# Designing a minibinder against a rhodanese domain

The binder covers a surface made of an exposed loop, a hydrophobic patch beside it, and a positively charged stretch at the start of a helix. That surface belongs to a rhodanese domain-containing protein from Rhodobacterales. All structures and binding effects here are computed, so however plausible they seem, none has been measured.

Target: MRYFLTLLLSIFLNLNVAHAQDIEIEVAQLKNLLGKNAVVIDIRREEEWKQTGVIFGSLLSTFFNKDGTANIDVFLSDLRESVSAEQKILLICRTGRRTKVATKFMRSNTEFKEVFSVIGGITEWKKQGFTTVSYP

Starting binder, 80 residues: QHPLSPKERLEEEAERMVKEMEKMARKQMKEVRKEVKEYAKENGLSKEERREAMLDGELAVMEQFAEMLQNLMQEARQLQ

This is the structural model for those sequences.
């Protein structure tokens, strides 16, 4: 009886971990993908880009407005000008929370197939010692 | 003076619903910010704790908006 419960907990934890890894990536994975066929998109607001800088080579396109609404039409227009549907898309925000929401939305409602949320966002990127560049 | 097609009517109704959802999100954002400020004052939160609480509240509004929009788009897809 005790081993059966331990087995079930192990299966449950593995499923949760696999699901999290399906839509999320670590900043180390982001670092390894820079300069390859992947696009980093910083979905924050402009004042946030000025405050922290941005990752070099990032596409900058605001997903959520300060009033709680989203720039869906503008955001998708920006992406469609620069990104093909089969490219790997890596969404980054301040802490990874906004991008988790945006990633789920994009996977469910757009042609973009490989969209990922960067765990810990710019905060974790800088914490691990990776650099940003000034905006503008 | 020409009548809307069924597709155009669906699109017009969806646009109207999105505008109402945006109006609700703006109202909720104002309310959440007010509540977080009162909570922070009442509980003596540090500057950093207040900032974290504010970000949490704002994110909840954004998540709700995105979920409502996702539900609307799923319902529209099923009507096709």
């Amino acid at each position: 009886m005790r081993y059966f419960l331990t087995l079930l907990l192990s299966i449950f934890l593995n499923l949760n971990v696999a699901h999290a890894q399906d839509i999320e990536i670590e900043v180390a994975q982001l670092k390894n993908l820079l300069g390859k066929n992947a696009v980093v998109i910083d979905i924050r607001r402009e004042e946030e880009w000025k405050q922290t800088g941005v990752i070099f080579g990032s596409l900058l396109s605001t997903f959520f407005n300060k009033d709680g609404t989203a720039n869906i039409d503008v955001f998708l227009s920006d992406l469609r000008e620069s990104v093909s549907a089969e490219q790997k898309i890596l969404l980054i925000c301040r802490t990874g929370r906004r991008t988790k929401v945006a990633t789920k939305f994009m996977r469910s409602n757009t042609e973009f197939k490989e969209v990922f949320s960067v765990i810990g966002g710019i905060t974790e990127w800088k914490k691990q010692g990776f650099t940003t560049v000034s905006y503008p | 003076q020409h009548p809307l097609s069924p597709k155009e009517r669906l699109e017009e109704e969806a646009e109207r619903m999105v505008k109402e959802m945006e109006k609700m999100a703006r109202k909720q954002m104002k309310e959440v910010r007010k509540e977080v400020k009162e909570y922070a004052k009442e509980n003596g939160l540090s500057k950093e704790e207040r900032r974290e609480a504010m970000l949490d509240g704002e994110l909840a509004v954004m998540e709700q908006f995105a979920e409502m929009l996702q539900n609307l788009m799923q319902e529209a897809r099923q009507l096709q």

At the outset, the binder's first helix lies against the target loop around K66 to T69. Its second helix crosses the target's hydrophobic F64, I72, V101 and F105 and passes near R94, R97 and R98. Each candidate makes a single swap in the best design so far.

1. The binder's A66, in the second helix, rests against the target's F64. How is predicted binding affected by A66E? Very badly. The candidate has no dependable placement on the target, probably because a carboxylate is costly to bury among hydrophobic side chains. A66 stays.

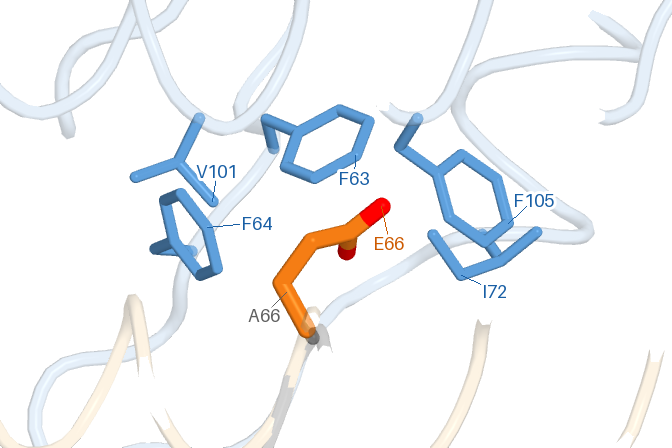
A66E overlaid on the earlier pose near the target's F64, I72 and F105, with the old side chain gray, the new one orange and target residues blue. In every panel, a dashed line is a polar contact in that particular model; only those that persist from model to model count as bonds in the text.

2. The binder's F65, also in the second helix, lies against the target's T69 and A70. Would F65Q make a better binder than the best design so far? No, it is predicted to be a poorer one. Its position on the target becomes uncertain, which suggests that polar glutamine cannot replace the broad ring covering this part of the loop. F65 stays.

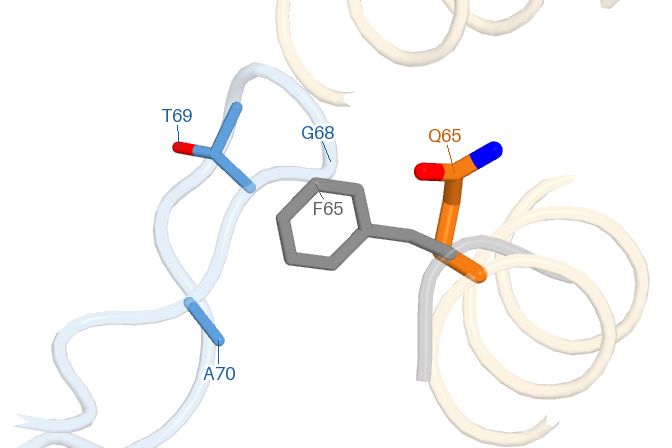
F65Q overlaid on the earlier pose, with the target's G68, T69 and A70.

3. In the first helix, the binder's M29 leans on the target's D67. Does modelled binding drop with M29W? Yes, steeply. No reliable complex emerges. A rigid indole may be too bulky for a spot where flexible methionine can follow the loop's contour. M29 stays.

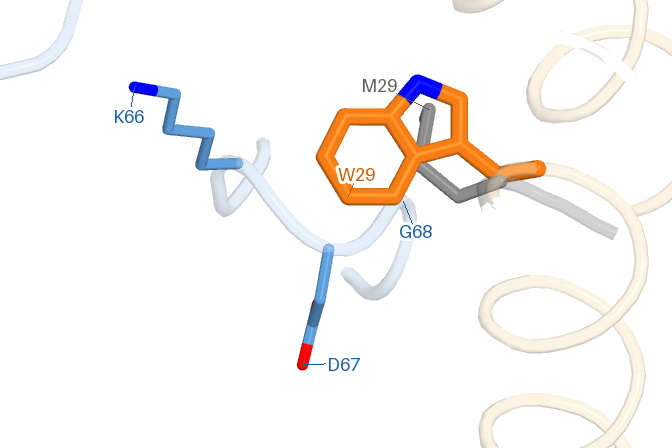
M29W overlaid on the earlier pose, with the target's K66, D67 and G68.

4. The binder's D56, in the second helix, forms a salt bridge with the target's R97. Is the D56K candidate expected to hold onto the target as well as before? No, far less well. The binder finds no clear resting place, most likely because reversing the charge turns attraction to the arginine into repulsion. D56 stays.

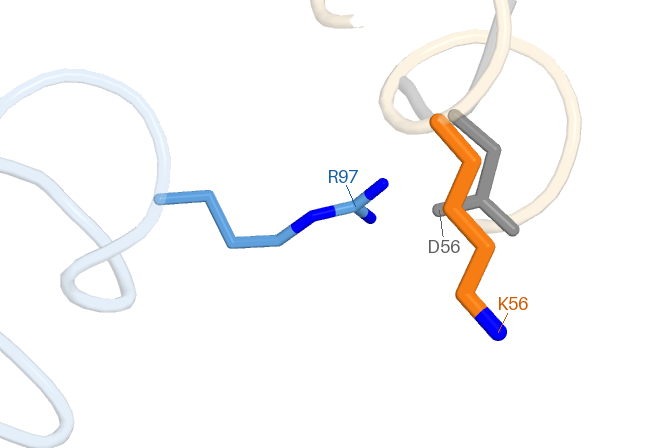
D56K overlaid on the earlier pose, with the target's R97.

5. Midway along the second helix, the binder's M62 touches the target's F64 and R98. Does M62E leave predicted binding better or worse? Worse. The arrangement of the two chains is now in doubt. Glutamate might seem a good partner for R98, but nonpolar contact with F64 appears to matter more. M62 stays.

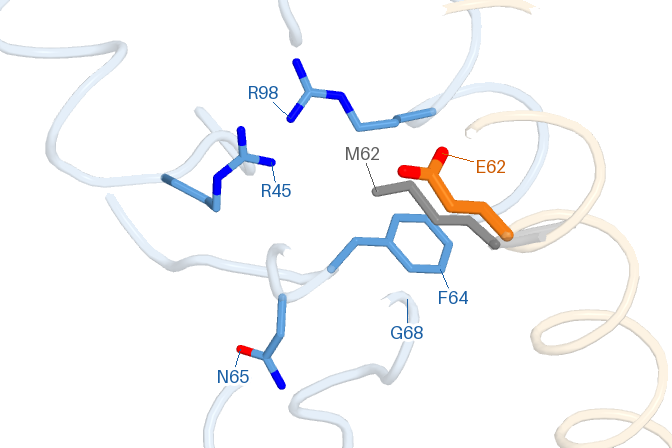
M62E overlaid on the earlier pose, with target residues including F64 and R98.

6. Farther along that helix, the binder's Q70 only grazes the target's F105, S108 and N109. What does Q70Y do to computed binding? It weakens it. The candidate cannot be placed with confidence. Such light contacts do little to explain the loss, though tyrosine may crowd this edge of the site. Q70 stays.

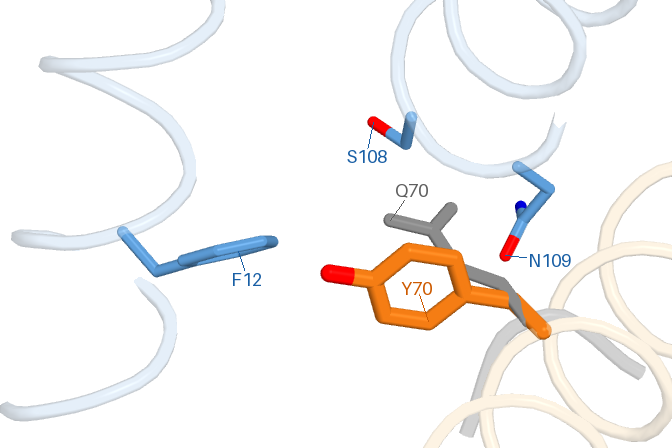
Q70Y, with the target's F12, S108 and N109.

7. The binder's R51, early in the second helix, sits near another positive charge, the target's R94. Is the R51G candidate the better binder? No, the two are predicted to be on par. Glycine makes no lasting contact with the target. Perhaps the repulsion is mild, or any relief is offset by glycine's poor fit in a helix. R51 stays.

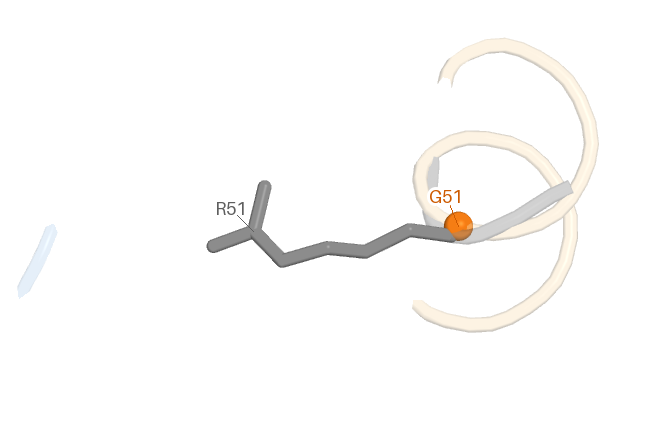
R51G with the old binder overlaid on the new pose, where no target residue is near enough to be drawn.

8. The binder's M62 still lies against the target's F64 and R98. Does predicted binding fall with M62F? No, it climbs. The binder shifts, and the ring nestles among the target's F63, F64, A70, I72, V101 and F105. The binder's E52 gains salt bridges with the target's R94 and R97, and its M29 reaches the target's G68, while its E22 and F65 lose their hold on the loop. Together with M62E, this suggests that the position rewards hydrophobic bulk, although the contacts gained elsewhere may share the credit. M62F is carried forward.

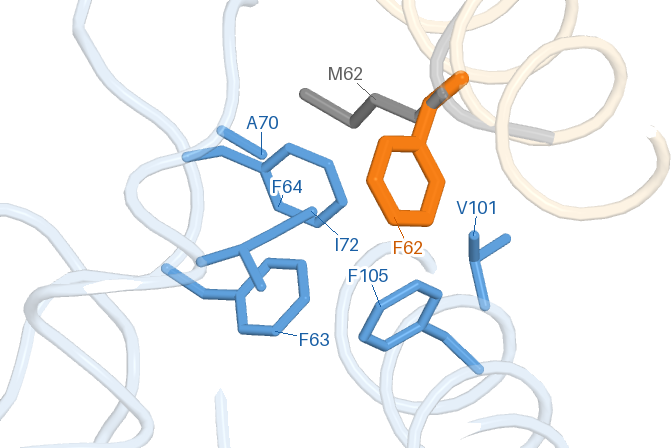
M62F with the old binder overlaid on the new pose, among the target's F63, F64, A70, I72, V101 and F105.

9. With F62 in place, the binder's A66 touches the target's F105. Does A66E, made in this setting, let the modelled binder hold on as well as before? No, its grip is much weaker. Again there is no trustworthy pose. The nearest partner has changed but is still aromatic, so burying a charge remains the likely problem. A66 stays.

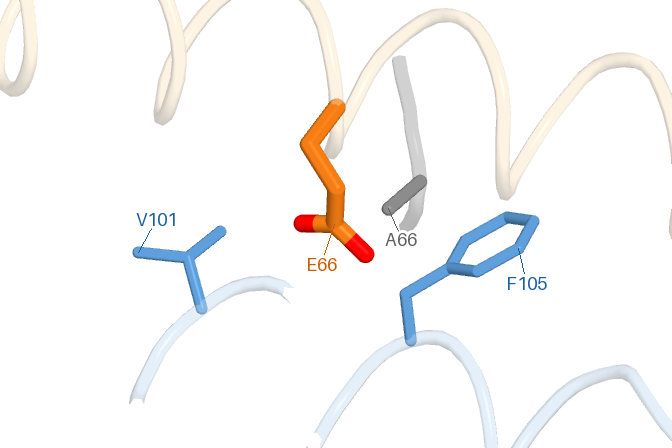
A66E, with the target's V101 and F105.

10. The binder's R33, in the first helix, now rests on the target's D67. Is predicted binding better or worse with R33H? Better. Histidine keeps that contact and adds a hydrogen bond to the backbone of D67, while the binder's L69 loses touch with the target's F105. The shorter side chain may suit the distance to the loop's backbone. R33H is carried forward.

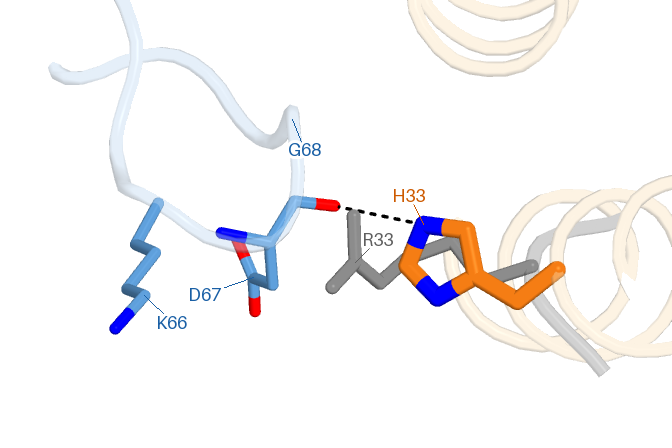
R33H, with the target's K66, D67 and G68.

11. The binder's A66 remains against the target's F105. How does A66Q affect expected binding? It doesn't, really. The binder shifts, and glutamine touches F105 just as alanine does. Since glutamine is about the size of glutamate, the trouble with A66E looks like charge more than bulk. With nothing gained, A66 stays.

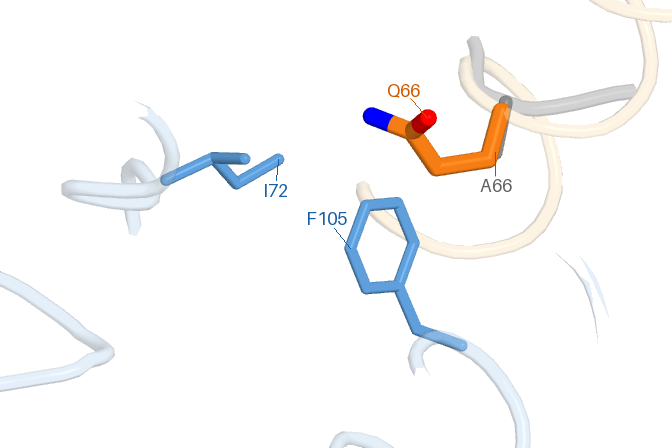
A66Q with the old binder overlaid on the new pose, beside the target's I72 and F105.

12. The binder's E52, early in the second helix, forms salt bridges with the target's R94 and R97. Would E52Q improve on the best design so far? No, it is predicted to be a much poorer binder. The pose moves, and glutamine merely brushes R97. The shape is nearly unchanged, which points to the negative charge as what the arginines need. E52 stays.

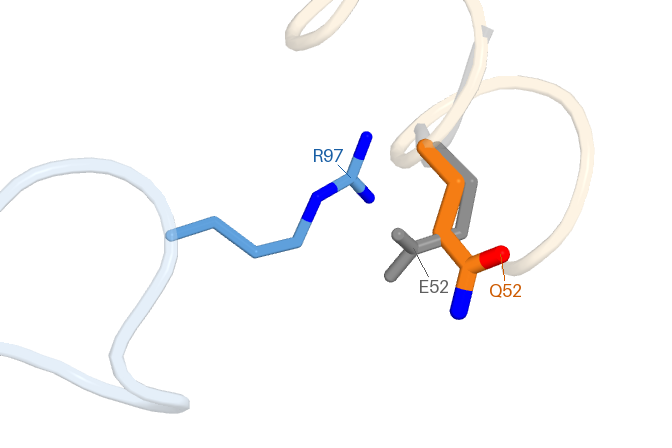
E52Q with the old binder overlaid on the new pose, beside the target's R97.

13. The binder's E52 still pairs with the target's R94 and R97. Does computed binding drop with E52D? Yes, though less than with E52Q. Aspartate only skims the arginines, and the binder's E48 loses its own salt bridge with R94. The binder's L69 regains contact with the target's F105, but that does not make up the difference. Reach seems to matter as well as charge, so E52 stays.

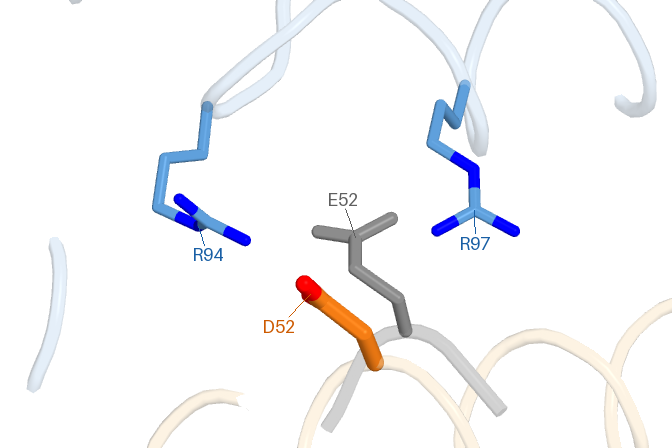
E52D, with the target's R94 and R97.

14. Within the second helix, the binder's E58 lies against the target's G68. Is the E58P candidate predicted to hold on as well as before? No, it does far worse. No convincing bound arrangement appears. Proline lacks the backbone NH that a helix relies on, so it probably distorts the helix carrying most of the interface. E58 stays.

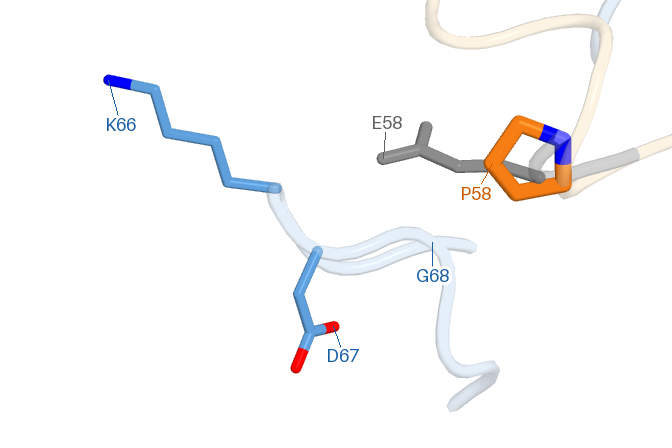
E58P, with the target's K66, D67 and G68.

15. Near the start of the second helix, the binder's E48 makes a salt bridge with the target's R94. Does E48H leave modelled binding better or worse? Much worse. The binder's placement becomes unreliable, presumably because a mostly neutral histidine cannot stand in for the acid that pairs with R94. E48 stays.

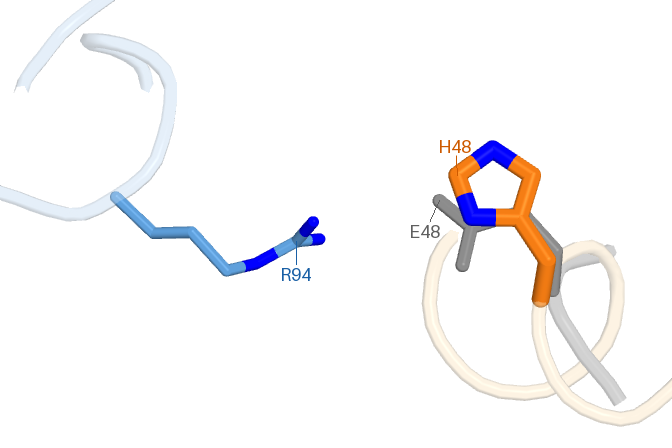
E48H overlaid on the earlier pose, with the target's R94.

16. The binder's A66 continues to touch the target's F105. How is predicted binding affected by A66L? It improves greatly. Leucine reaches the target's F63, F64, I72 and F105 as the pose shifts. The binder's E22, A25 and R26 gain contacts with the target's T69, G68 and D67 respectively, while its H33 and E58 come away from that loop. Leucine likely fills hydrophobic space that alanine leaves empty, without the polarity of glutamine or the charge of glutamate. A66L is carried forward.

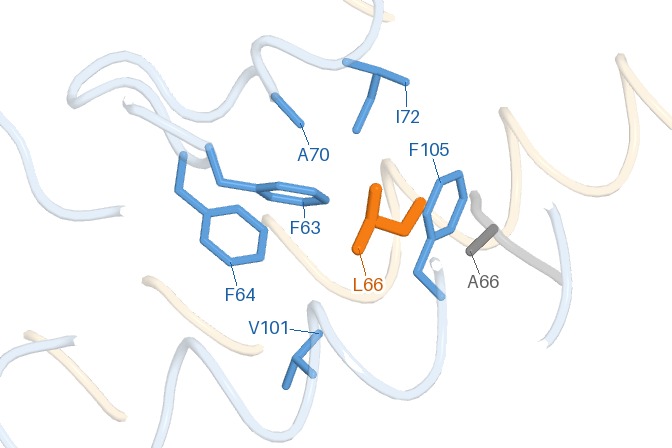
A66L, with the target's F63, F64, A70, I72, V101 and F105.

The best design overall combines M62F, R33H and A66L. It has a confidently modelled interface and is predicted to bind far better than the starting design.

Final binder: QHPLSPKERLEEEAERMVKEMEKMARKQMKEVHKEVKEYAKENGLSKEERREAMLDGELAVFEQFLEMLQNLMQEARQLQ

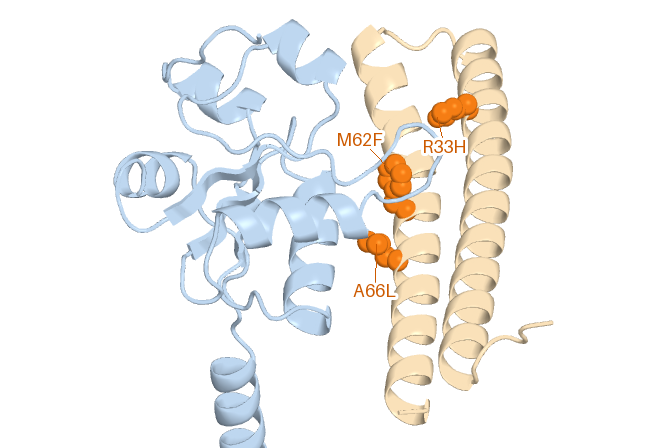
The whole final complex, with the target pale blue, the binder pale orange and the side chains that differ from the start as orange spheres.

At the core of the site, the predictions favor large nonpolar side chains at binder positions 62 and 66. In the final pose, L66 occupies the target's patch of F63, F64, I72 and F105, while F62 lies against the target's F64, N65 and G68.

Facing the target's R94 and R97, they favor acids at binder positions 48, 52 and 56, with glutamate's full length at 52. Along the target loop from D67 to A70, the binder's M29 and F65 are preferred to the alternatives tried. Histidine at binder position 33 helps in an earlier pose but loses those contacts in the final one, so its continuing value is uncertain.

The predictions argue against a negative charge at binder positions 62 or 66, against neutralizing or reversing the acids that face the arginines, and against a polar replacement for F65. They also disfavor bulky rings at 29 and 70, and proline within the second helix.